The starting design was an antibody Fv set against a largely helical face of the VHS domain of Hse1, a class E vacuolar protein-sorting protein from Aspergillus clavatus. Every structure and outcome here is a computed prediction, untested by experiment.

Target sequence: ATDENLTSENWEYILDVCDKVAAEESGAKDAVAAMIKRLAHRNANVQLYTLELANALAQNCGPKIHRELASRSFTDALLRLANDRNTHQQVKSKILERMHDWTRMFSSNPDFGIMEQAYMKLKTQNPNLQ

Starting design: VH: EVQLVQSGAEVKKPGASVKVSCKASGYTFTKYRIHWVRQAPGQGLEWIGYIRPGTGRATYARKFQGRVTMTADTSTSTVYMELSSLRSEDTAVYYCARSSYSNPFALTYWGQGTLVTVSS VL: DVQVTQSPSSLSASVGDRVTITCRSSQSTLQFFGIEFFSWYLHKPGKAPQLLIYEASKRASGVPDRFSGSGSGTDFTLTISSLQPEDFATYYCQQSSLFSWTFGQGTKVEIK

Modelled complex:
Amino acid sequence: ATDENLTSENWEYILDVCDKVAAEESGAKDAVAAMIKRLAHRNANVQLYTLELANALAQNCGPKIHRELASRSFTDALLRLANDRNTHQQVKSKILERMHDWTRMFSSNPDFGIMEQAYMKLKTQNPNLQ
Amino acid sequence: EVQLVQSGAEVKKPGASVKVSCKASGYTFTKYRIHWVRQAPGQGLEWIGYIRPGTGRATYARKFQGRVTMTADTSTSTVYMELSSLRSEDTAVYYCARSSYSNPFALTYWGQGTLVTVSS
Amino acid sequence: DVQVTQSPSSLSASVGDRVTITCRSSQSTLQFFGIEFFSWYLHKPGKAPQLLIYEASKRASGVPDRFSGSGSGTDFTLTISSLQPEDFATYYCQQSSLFSWTFGQGTKVEIK
Repeated sequence: ATDENLTSENWEYILDVCDKVAAEESGAKDAVAAMIKRLAHRNANVQLYTLELANALAQNCGPKIHRELASRSFTDALLRLANDRNTHQQVKSKILERMHDWTRMFSSNPDFGIMEQAYMKLKTQNPNLQ
Repeated sequence: EVQLVQSGAEVKKPGASVKVSCKASGYTFTKYRIHWVRQAPGQGLEWIGYIRPGTGRATYARKFQGRVTMTADTSTSTVYMELSSLRSEDTAVYYCARSSYSNPFALTYWGQGTLVTVSS
Repeated sequence: DVQVTQSPSSLSASVGDRVTITCRSSQSTLQFFGIEFFSWYLHKPGKAPQLLIYEASKRASGVPDRFSGSGSGTDFTLTISSLQPEDFATYYCQQSSLFSWTFGQGTKVEIK
């Protein structure tokens, strides 16, 4: 299966990640660290898939994953990718969309405010990005 | 063709356990989750949980946590659902079900159902 | 926990009627690449449930085109454009997440 397609293999991987997040003390941190590495992959489809994976985990895996997504390491990875001139426009647009969604999702928890700060920085650095 | 064939009807007393089987054929057993769904008389469908046969890991609905155990036997392509501490409210038809390849969140294939009756 | 409220609980209709059933979820449905993971099932006594609609609006194989689904987010609708004698059954919606499958309580469609 390709990284851009929804397949049973991709969803099985997502479920494995969520199981580790639920069962292990370091599971959320390890999952987000792996996603940061995949965002550095040169292939735009890998990057797009990783952003959608992060969103699926945010929607389904609860506060443990939210804390790791609302982290300096993850938000810096998003900003680096969005600001890289070699990054495909579709990836930049997806980053904007997901950071907007996560800012709204995390808005009730002041501990997760770094996502909003990163989102505003993204918009300032990329005023024409849509 | 995908088939899910369940074990026969069971009659149990309150406090007992029941173990229902679901034998799968027509596909690669370890690649798909098997869900269990029940319907009590006069009630709607109620999701119990699923098992991932390739890993043996199961996820249970909150209502059943602590009373349900799901297992899989890859050598016979069979999943089992065991419900313990039975109550009269557990009287229901129990179905196993599998998703399709293209959409893992829709239950496309269903077993024929197993009636479990809990009476004193 | 996700709660899914289905309405109406029952309805009476005649062959040829247009029937609309709605579901409202307490949480937004899982999306992945714009796909809504929301499904509809038909259930007749003595038979296993039958998948009608998946991904909010896609008909399962062999389902007649009089069945259609729509909606997004928290609000979803099943429409039967012209009710047929075989359509008298109970209908269930179902919302999915990665870890839970929540059914609505059902809508019994009865002959008038």

Numbering runs sequentially along each chain; H: and L: mark the binder's heavy and light chains, and unprefixed residues are the target's. Trp11 was surrounded by H:Pro104, H:Phe105, L:Leu30, L:Phe32, L:Phe37 and L:Leu98. On one side, H:Arg33 touched Leu15 and H:Arg52 formed salt bridges with Glu12, Asp16 and Asp19. On the other, L:Phe33 lay against Tyr49 and Glu52. Each mutant was compared with its parent, the best design up to that point.

The H:p.Tyr101Leu + L:p.Phe32Tyr mutant was assessed, and the predicted effect was inconsequential. In CDR-H3, the leucine kept the contact with Ser8 and added Glu4. In CDR-L1, the tyrosine retained Trp11 and Ala56 and hydrogen-bonded to Asn60, but left Leu6, Ile14, Tyr49 and Glu52 as the binder shifted. Polar gains may have offset nonpolar losses. Neither edit was kept.

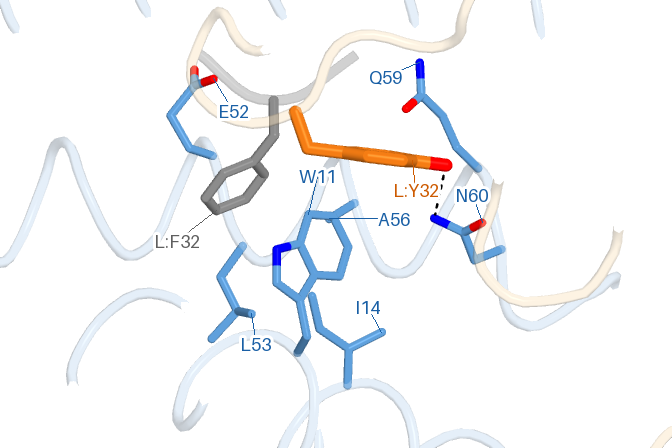
L:p.Phe32Tyr, with the old side chain gray, the new one orange, and target residues including Trp11, Ala56 and Asn60 blue. The close-ups each come from a single predicted structure, whose polar contacts are dashed; a bond that most other predictions lack is treated as absent in the text.

Judged against the parent, H:p.Arg33Phe + H:p.Arg52Tyr conferred improved predicted binding. In CDR-H1, the phenylalanine covered Ser8, Trp11, Glu12 and Leu15, where arginine had met only Leu15. In CDR-H2, the tyrosine gave up the salt bridges and rested on Ser8 and Glu12. Nearby, H:Tyr50 reached Leu15, while H:Lys31 and H:Thr55 gained hydrogen bonds to Ser8 and Glu12, respectively. Flat rings apparently suited this helical surface despite its acidity. This mutant became the parent.

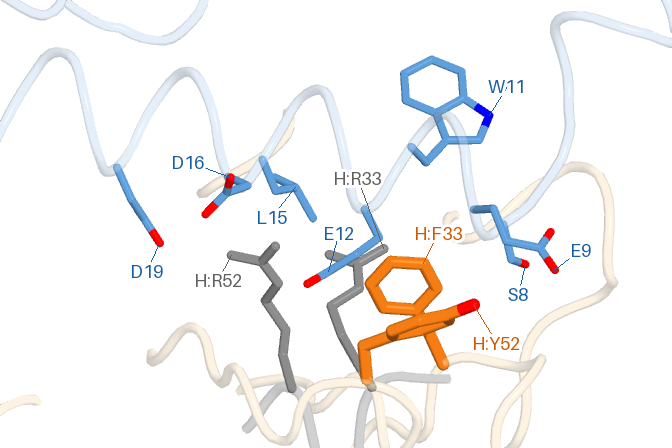
H:p.Arg33Phe + H:p.Arg52Tyr beside Ser8, Trp11, Glu12, Leu15, Asp16 and Asp19.

The L:p.Phe32Tyr + L:p.Phe37Tyr change was neutral for modelled binding. L:Tyr32 again traded nonpolar contacts for hydrogen bonding, now with Gln59 and Asn60, while L:Tyr37 left Trp11 and only grazed Asn5. The added hydroxyl groups seemed to bring no net advantage, and the parent stayed.

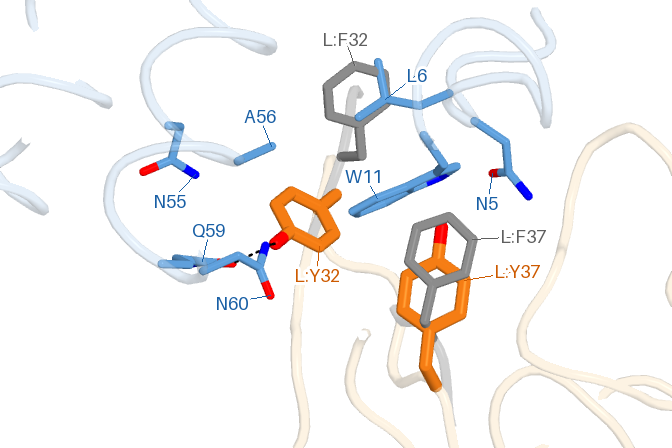
L:p.Phe32Tyr + L:p.Phe37Tyr with Asn5, Trp11, Gln59 and Asn60.

For H:p.Tyr52Gln + H:p.Arg57Asn + H:p.Ser102Phe, the computed verdict was strongly detrimental. In the parent, besides the H:Tyr52 contacts, H:Arg57 of CDR-H2 had paired with Glu12 and Asp19, and H:Ser102 of CDR-H3 had touched Leu6 and made a backbone hydrogen bond with Trp11. The mutant could not be placed reliably on the target, so lost charge pairing and added bulk were only possible explanations.

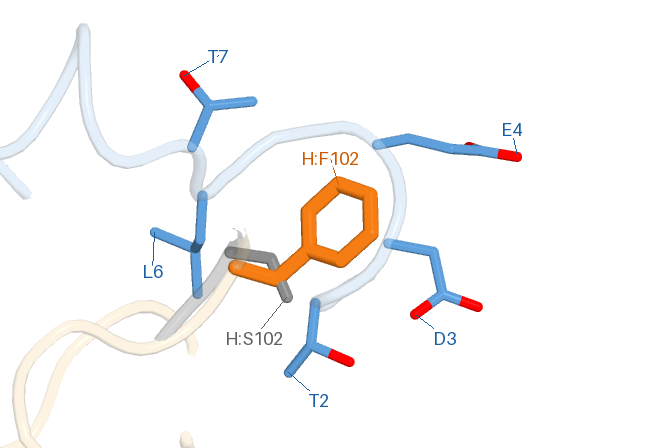
H:p.Ser102Phe with Thr2, Asp3, Glu4, Leu6 and Thr7.

Relative to the parent, H:p.Tyr52Arg conferred diminished predicted binding. The restored arginine left Ser8 and Glu12 to touch Leu15 and form salt bridges with Asp16 and Asp19. The binder shifted, and both H:Lys31 and H:Phe33 lost Ser8. This single reversion showed that the tyrosine mattered in its own right, perhaps by holding the heavy chain near the start of that helix.

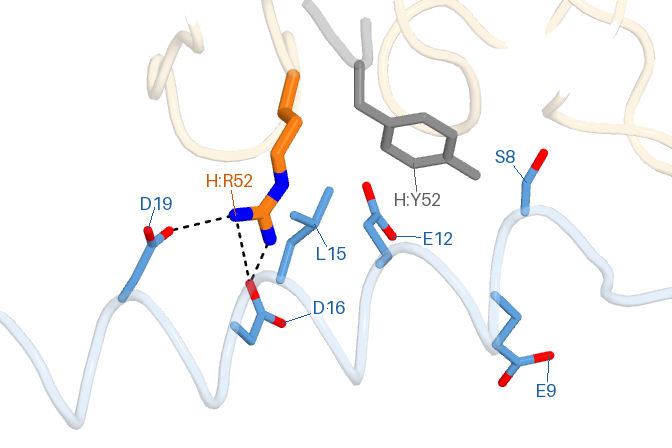
H:p.Tyr52Arg among Ser8, Glu12, Leu15, Asp16 and Asp19.

The H:p.Arg57Tyr + H:p.Pro104Trp + L:p.Phe33Arg change was predicted to hurt binding severely. It removed the H:Arg57 salt bridges, enlarged the CDR-H3 residue lying on Trp11, and put a charge where a CDR-L1 ring had met Thr2, Leu48, Tyr49 and Glu52. No trustworthy arrangement of the complex emerged, and any of these edits could have been responsible.

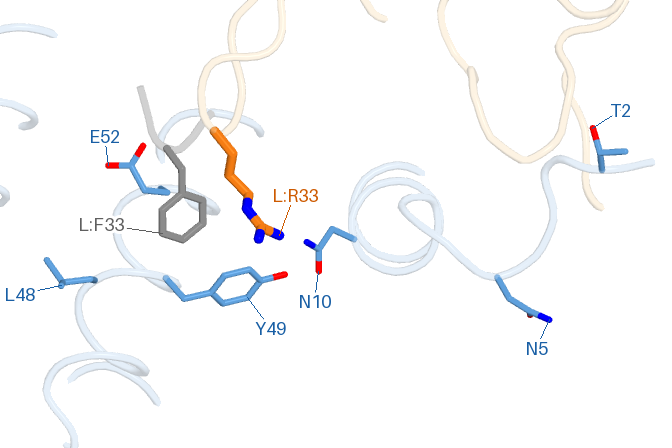
L:p.Phe33Arg with Thr2, Leu48, Tyr49 and Glu52.

On assessment, the H:p.Tyr52Asn mutant was predicted to be detrimental. Asparagine hydrogen-bonded to Glu12 but did not reach Ser8, and H:Phe33 lost Ser8 and Trp11. With both arginine and asparagine falling short, the ring's broad surface seemed more useful here than an extra polar interaction.

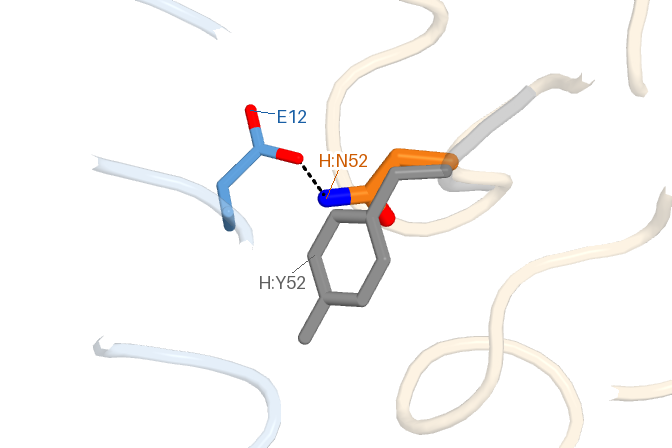
H:p.Tyr52Asn near Glu12, with the parent laid onto the mutant's pose.

Compared with the parent, H:p.Arg57Asn + H:p.Pro104Phe conferred greatly diminished binding in the model. A short, neutral asparagine could not reproduce the salt bridges to Glu12 and Asp19, and replacing the rigid proline may have disturbed the loop at Trp11. The mutant's placement was too uncertain to tell these possibilities apart.

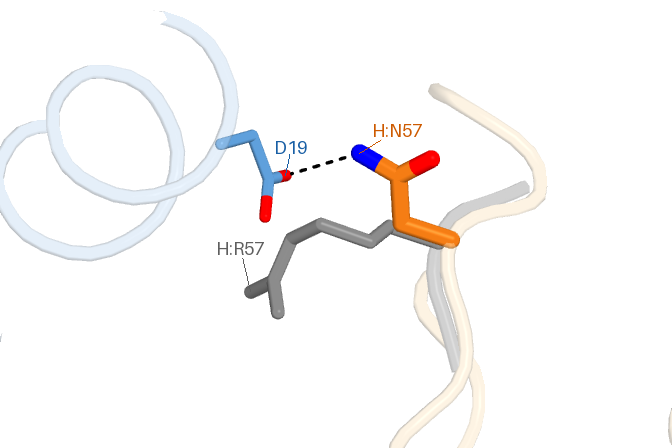
H:p.Arg57Asn and Asp19, with the parent superimposed on the mutant.

The H:p.Tyr101Arg + H:p.Phe105Gln + L:p.Gln31Arg change hurt predicted binding. H:Tyr101 had lain along Thr7, Ser8 and Glu9, hydrogen-bonding to the latter two; its replacement paired with Glu4 instead. H:Gln105 still touched Trp11, though without an aromatic ring. L:Arg31 formed a salt bridge with Glu97, where glutamine had only brushed Asn55 and Gln59. The new peripheral salt bridges apparently failed to compensate for losses near the centre.

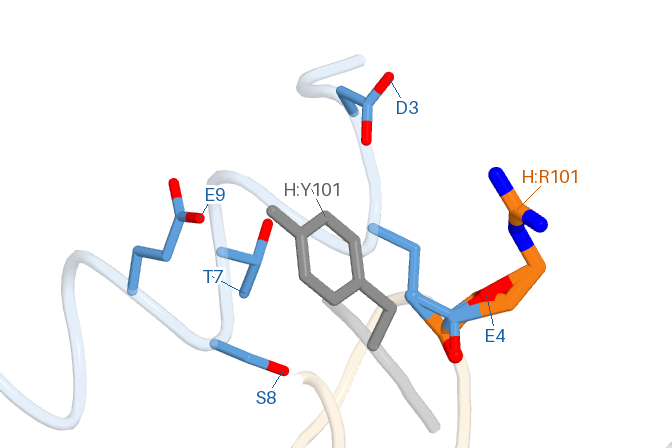
H:p.Tyr101Arg alongside Glu4, Thr7, Ser8 and Glu9.

The computed verdict on H:p.Phe33Arg + H:p.Thr55His was detrimental. The arginine kept Leu15 and paired with Glu12, Asp16 and Asp19, but lacked the ring's contacts with Ser8 and Trp11. In CDR-H2, the histidine hydrogen-bonded to Asp19, whereas threonine had engaged Glu12. As with H:p.Tyr52Arg, the binder shifted, suggesting that added positive charge drew it away from Ser8, although neither edit was tested alone.

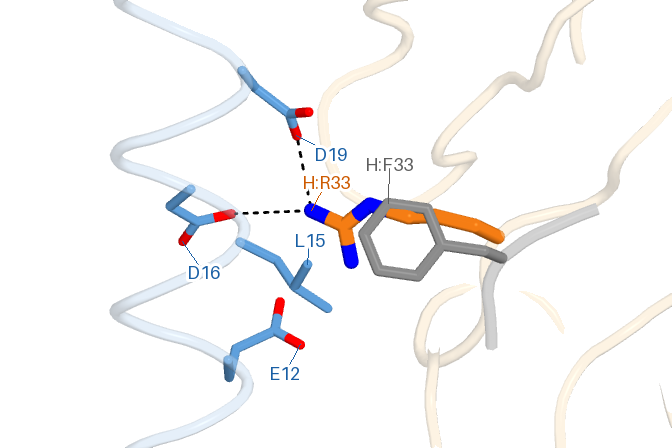
H:p.Phe33Arg with Glu12, Leu15, Asp16 and Asp19, the parent overlaid on the mutant's pose.

Judged against the parent, H:p.Arg57Phe + H:p.Pro104Leu conferred much weaker predicted binding. The charge facing Glu12 and Asp19 and the proline on Trp11 were both gone, and no dependable complex was obtained. Every mutant replacing this pair had fared badly, which implied that at least one of the two was important without revealing which.

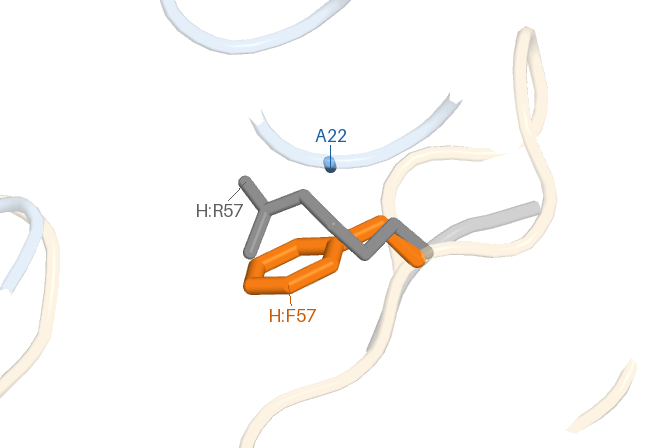
H:p.Arg57Phe and Ala22, with the parent superimposed on the mutant.

The H:p.Lys31Asp + H:p.Leu107Met + L:p.Phe33Leu change helped modelled binding greatly. In CDR-H1, H:Asp31 kept the backbone hydrogen bond with Ser8 but lost lysine's salt bridge to Glu9. Position H:107, in CDR-H3, had no persistent target contact before or after. The smaller L:Leu33 held Tyr49 and Glu52 while releasing Thr2 and Leu48. Elsewhere, H:Thr59 gained a hydrogen bond to Asp19, L:Phe32 reached Leu53, and L:Leu98 reached Cys18. The interface may have settled more snugly, but the contacts did not readily explain so large a gain. All three edits passed together into the new parent.

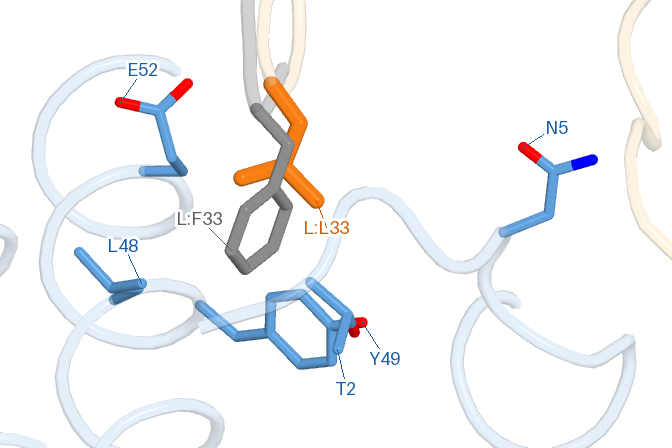
L:p.Phe33Leu beside Thr2, Leu48, Tyr49 and Glu52.

The L:p.Leu33Met mutant was assessed, and the predicted effect was slightly beneficial. Methionine preserved the contacts with Tyr49 and Glu52, including the backbone hydrogen bond to Glu52, and recovered Leu48. Its longer, flexible side chain probably supplied the extra reach. This mutant became the parent.

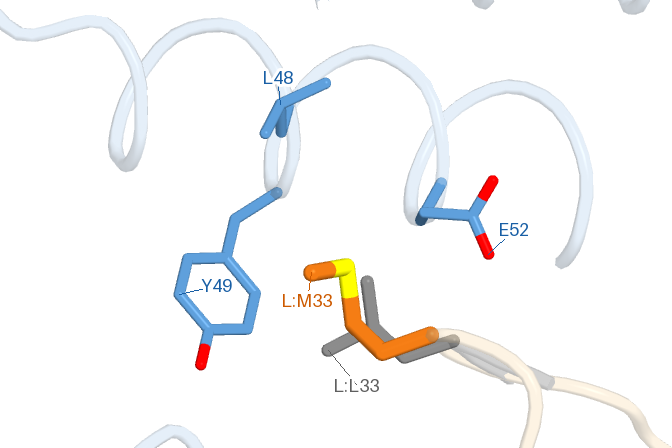
L:p.Leu33Met with Leu48, Tyr49 and Glu52.

Against that parent, H:p.Ser102Phe + L:p.Gln31Asp + L:p.Phe32Lys conferred sharply diminished predicted binding. L:Phe32 had nestled among Leu6, Trp11, Ile14, Glu52 and Leu53, a mostly nonpolar site where burying lysine would probably be costly. The small H:Ser102 by Trp11 was also enlarged, and L:Gln31, which had skimmed Glu52 and Arg98, became acidic. Without a reliable placement, the cause remained unresolved.

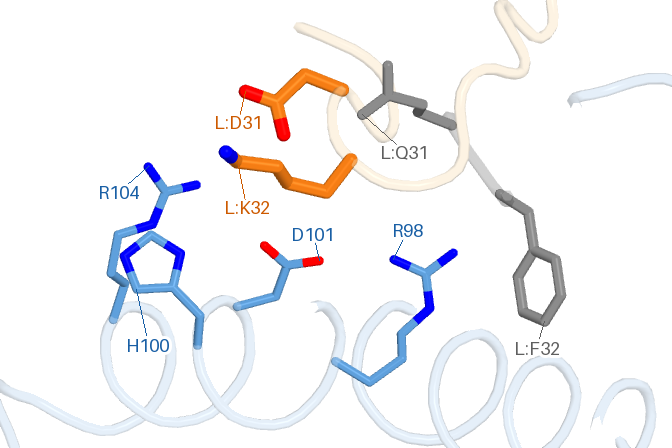
L:p.Gln31Asp + L:p.Phe32Lys with the target's Arg98, His100, Asp101 and Arg104, the parent overlaid on the mutant's pose.

The H:p.Tyr101Ser change was predicted to hurt binding slightly. Serine still made a backbone hydrogen bond with Ser8 but lost tyrosine's packing against Thr7 and Ser8. Together with the neutral mutant that had carried leucine here, this suggested a modest role for side-chain bulk. The edit was dropped.

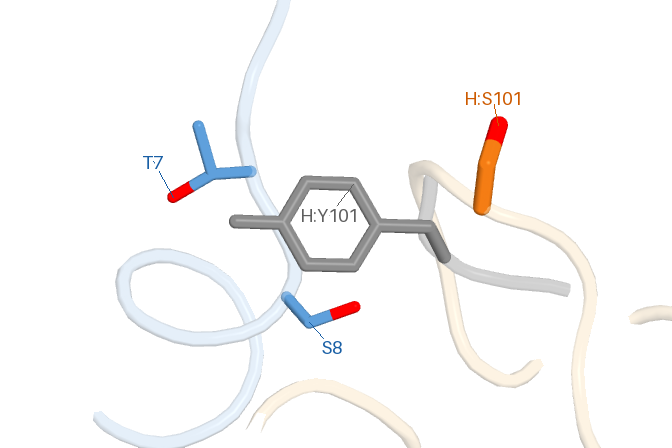
H:p.Tyr101Ser next to Thr7 and Ser8.

The best design overall carried H:p.Lys31Asp + H:p.Arg33Phe + H:p.Arg52Tyr + H:p.Leu107Met + L:p.Phe33Met and was predicted to bind far better than the starting design.

Final design: VH: EVQLVQSGAEVKKPGASVKVSCKASGYTFTDYFIHWVRQAPGQGLEWIGYIYPGTGRATYARKFQGRVTMTADTSTSTVYMELSSLRSEDTAVYYCARSSYSNPFAMTYWGQGTLVTVSS VL: DVQVTQSPSSLSASVGDRVTITCRSSQSTLQFMGIEFFSWYLHKPGKAPQLLIYEASKRASGVPDRFSGSGSGTDFTLTISSLQPEDFATYYCQQSSLFSWTFGQGTKVEIK

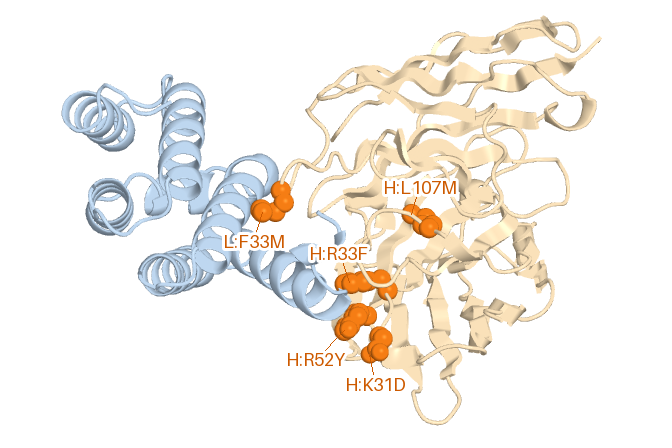
The final complex, with the target pale blue, the binder pale orange, and side chains that differ from the start as orange spheres.

Taken together, the predictions favored a nonpolar collar around Trp11, supplied by H:Phe33, H:Pro104, H:Phe105, L:Leu30, L:Phe32 and L:Phe37, with tyrosine tolerated at L:32 and L:37 in the combinations tried. They favored aromatic rings at H:33 and H:52 over Ser8 and Glu12, most clearly at H:52, and mildly preferred tyrosine to serine at H:101. At L:33, methionine had a slight edge over leucine against Leu48, Tyr49 and Glu52. H:Asp31 and H:Met107 were supported only as part of a group. Backbone hydrogen bonds to Ser8, Trp11, Glu52 and Asn60 accompanied this packing, while H:Arg57, flanked by H:Thr55 and H:Thr59, met the acidic stripe of Glu12, Asp16 and Asp19.

The predictions argued against replacing H:Arg57 and H:Pro104 together, and disfavored combinations that placed phenylalanine at H:102 or a positive charge at L:32 or L:33. Acidic as this surface was, they also favored keeping the heavy chain's aromatic contacts around Ser8 over exchanging them for more salt bridges.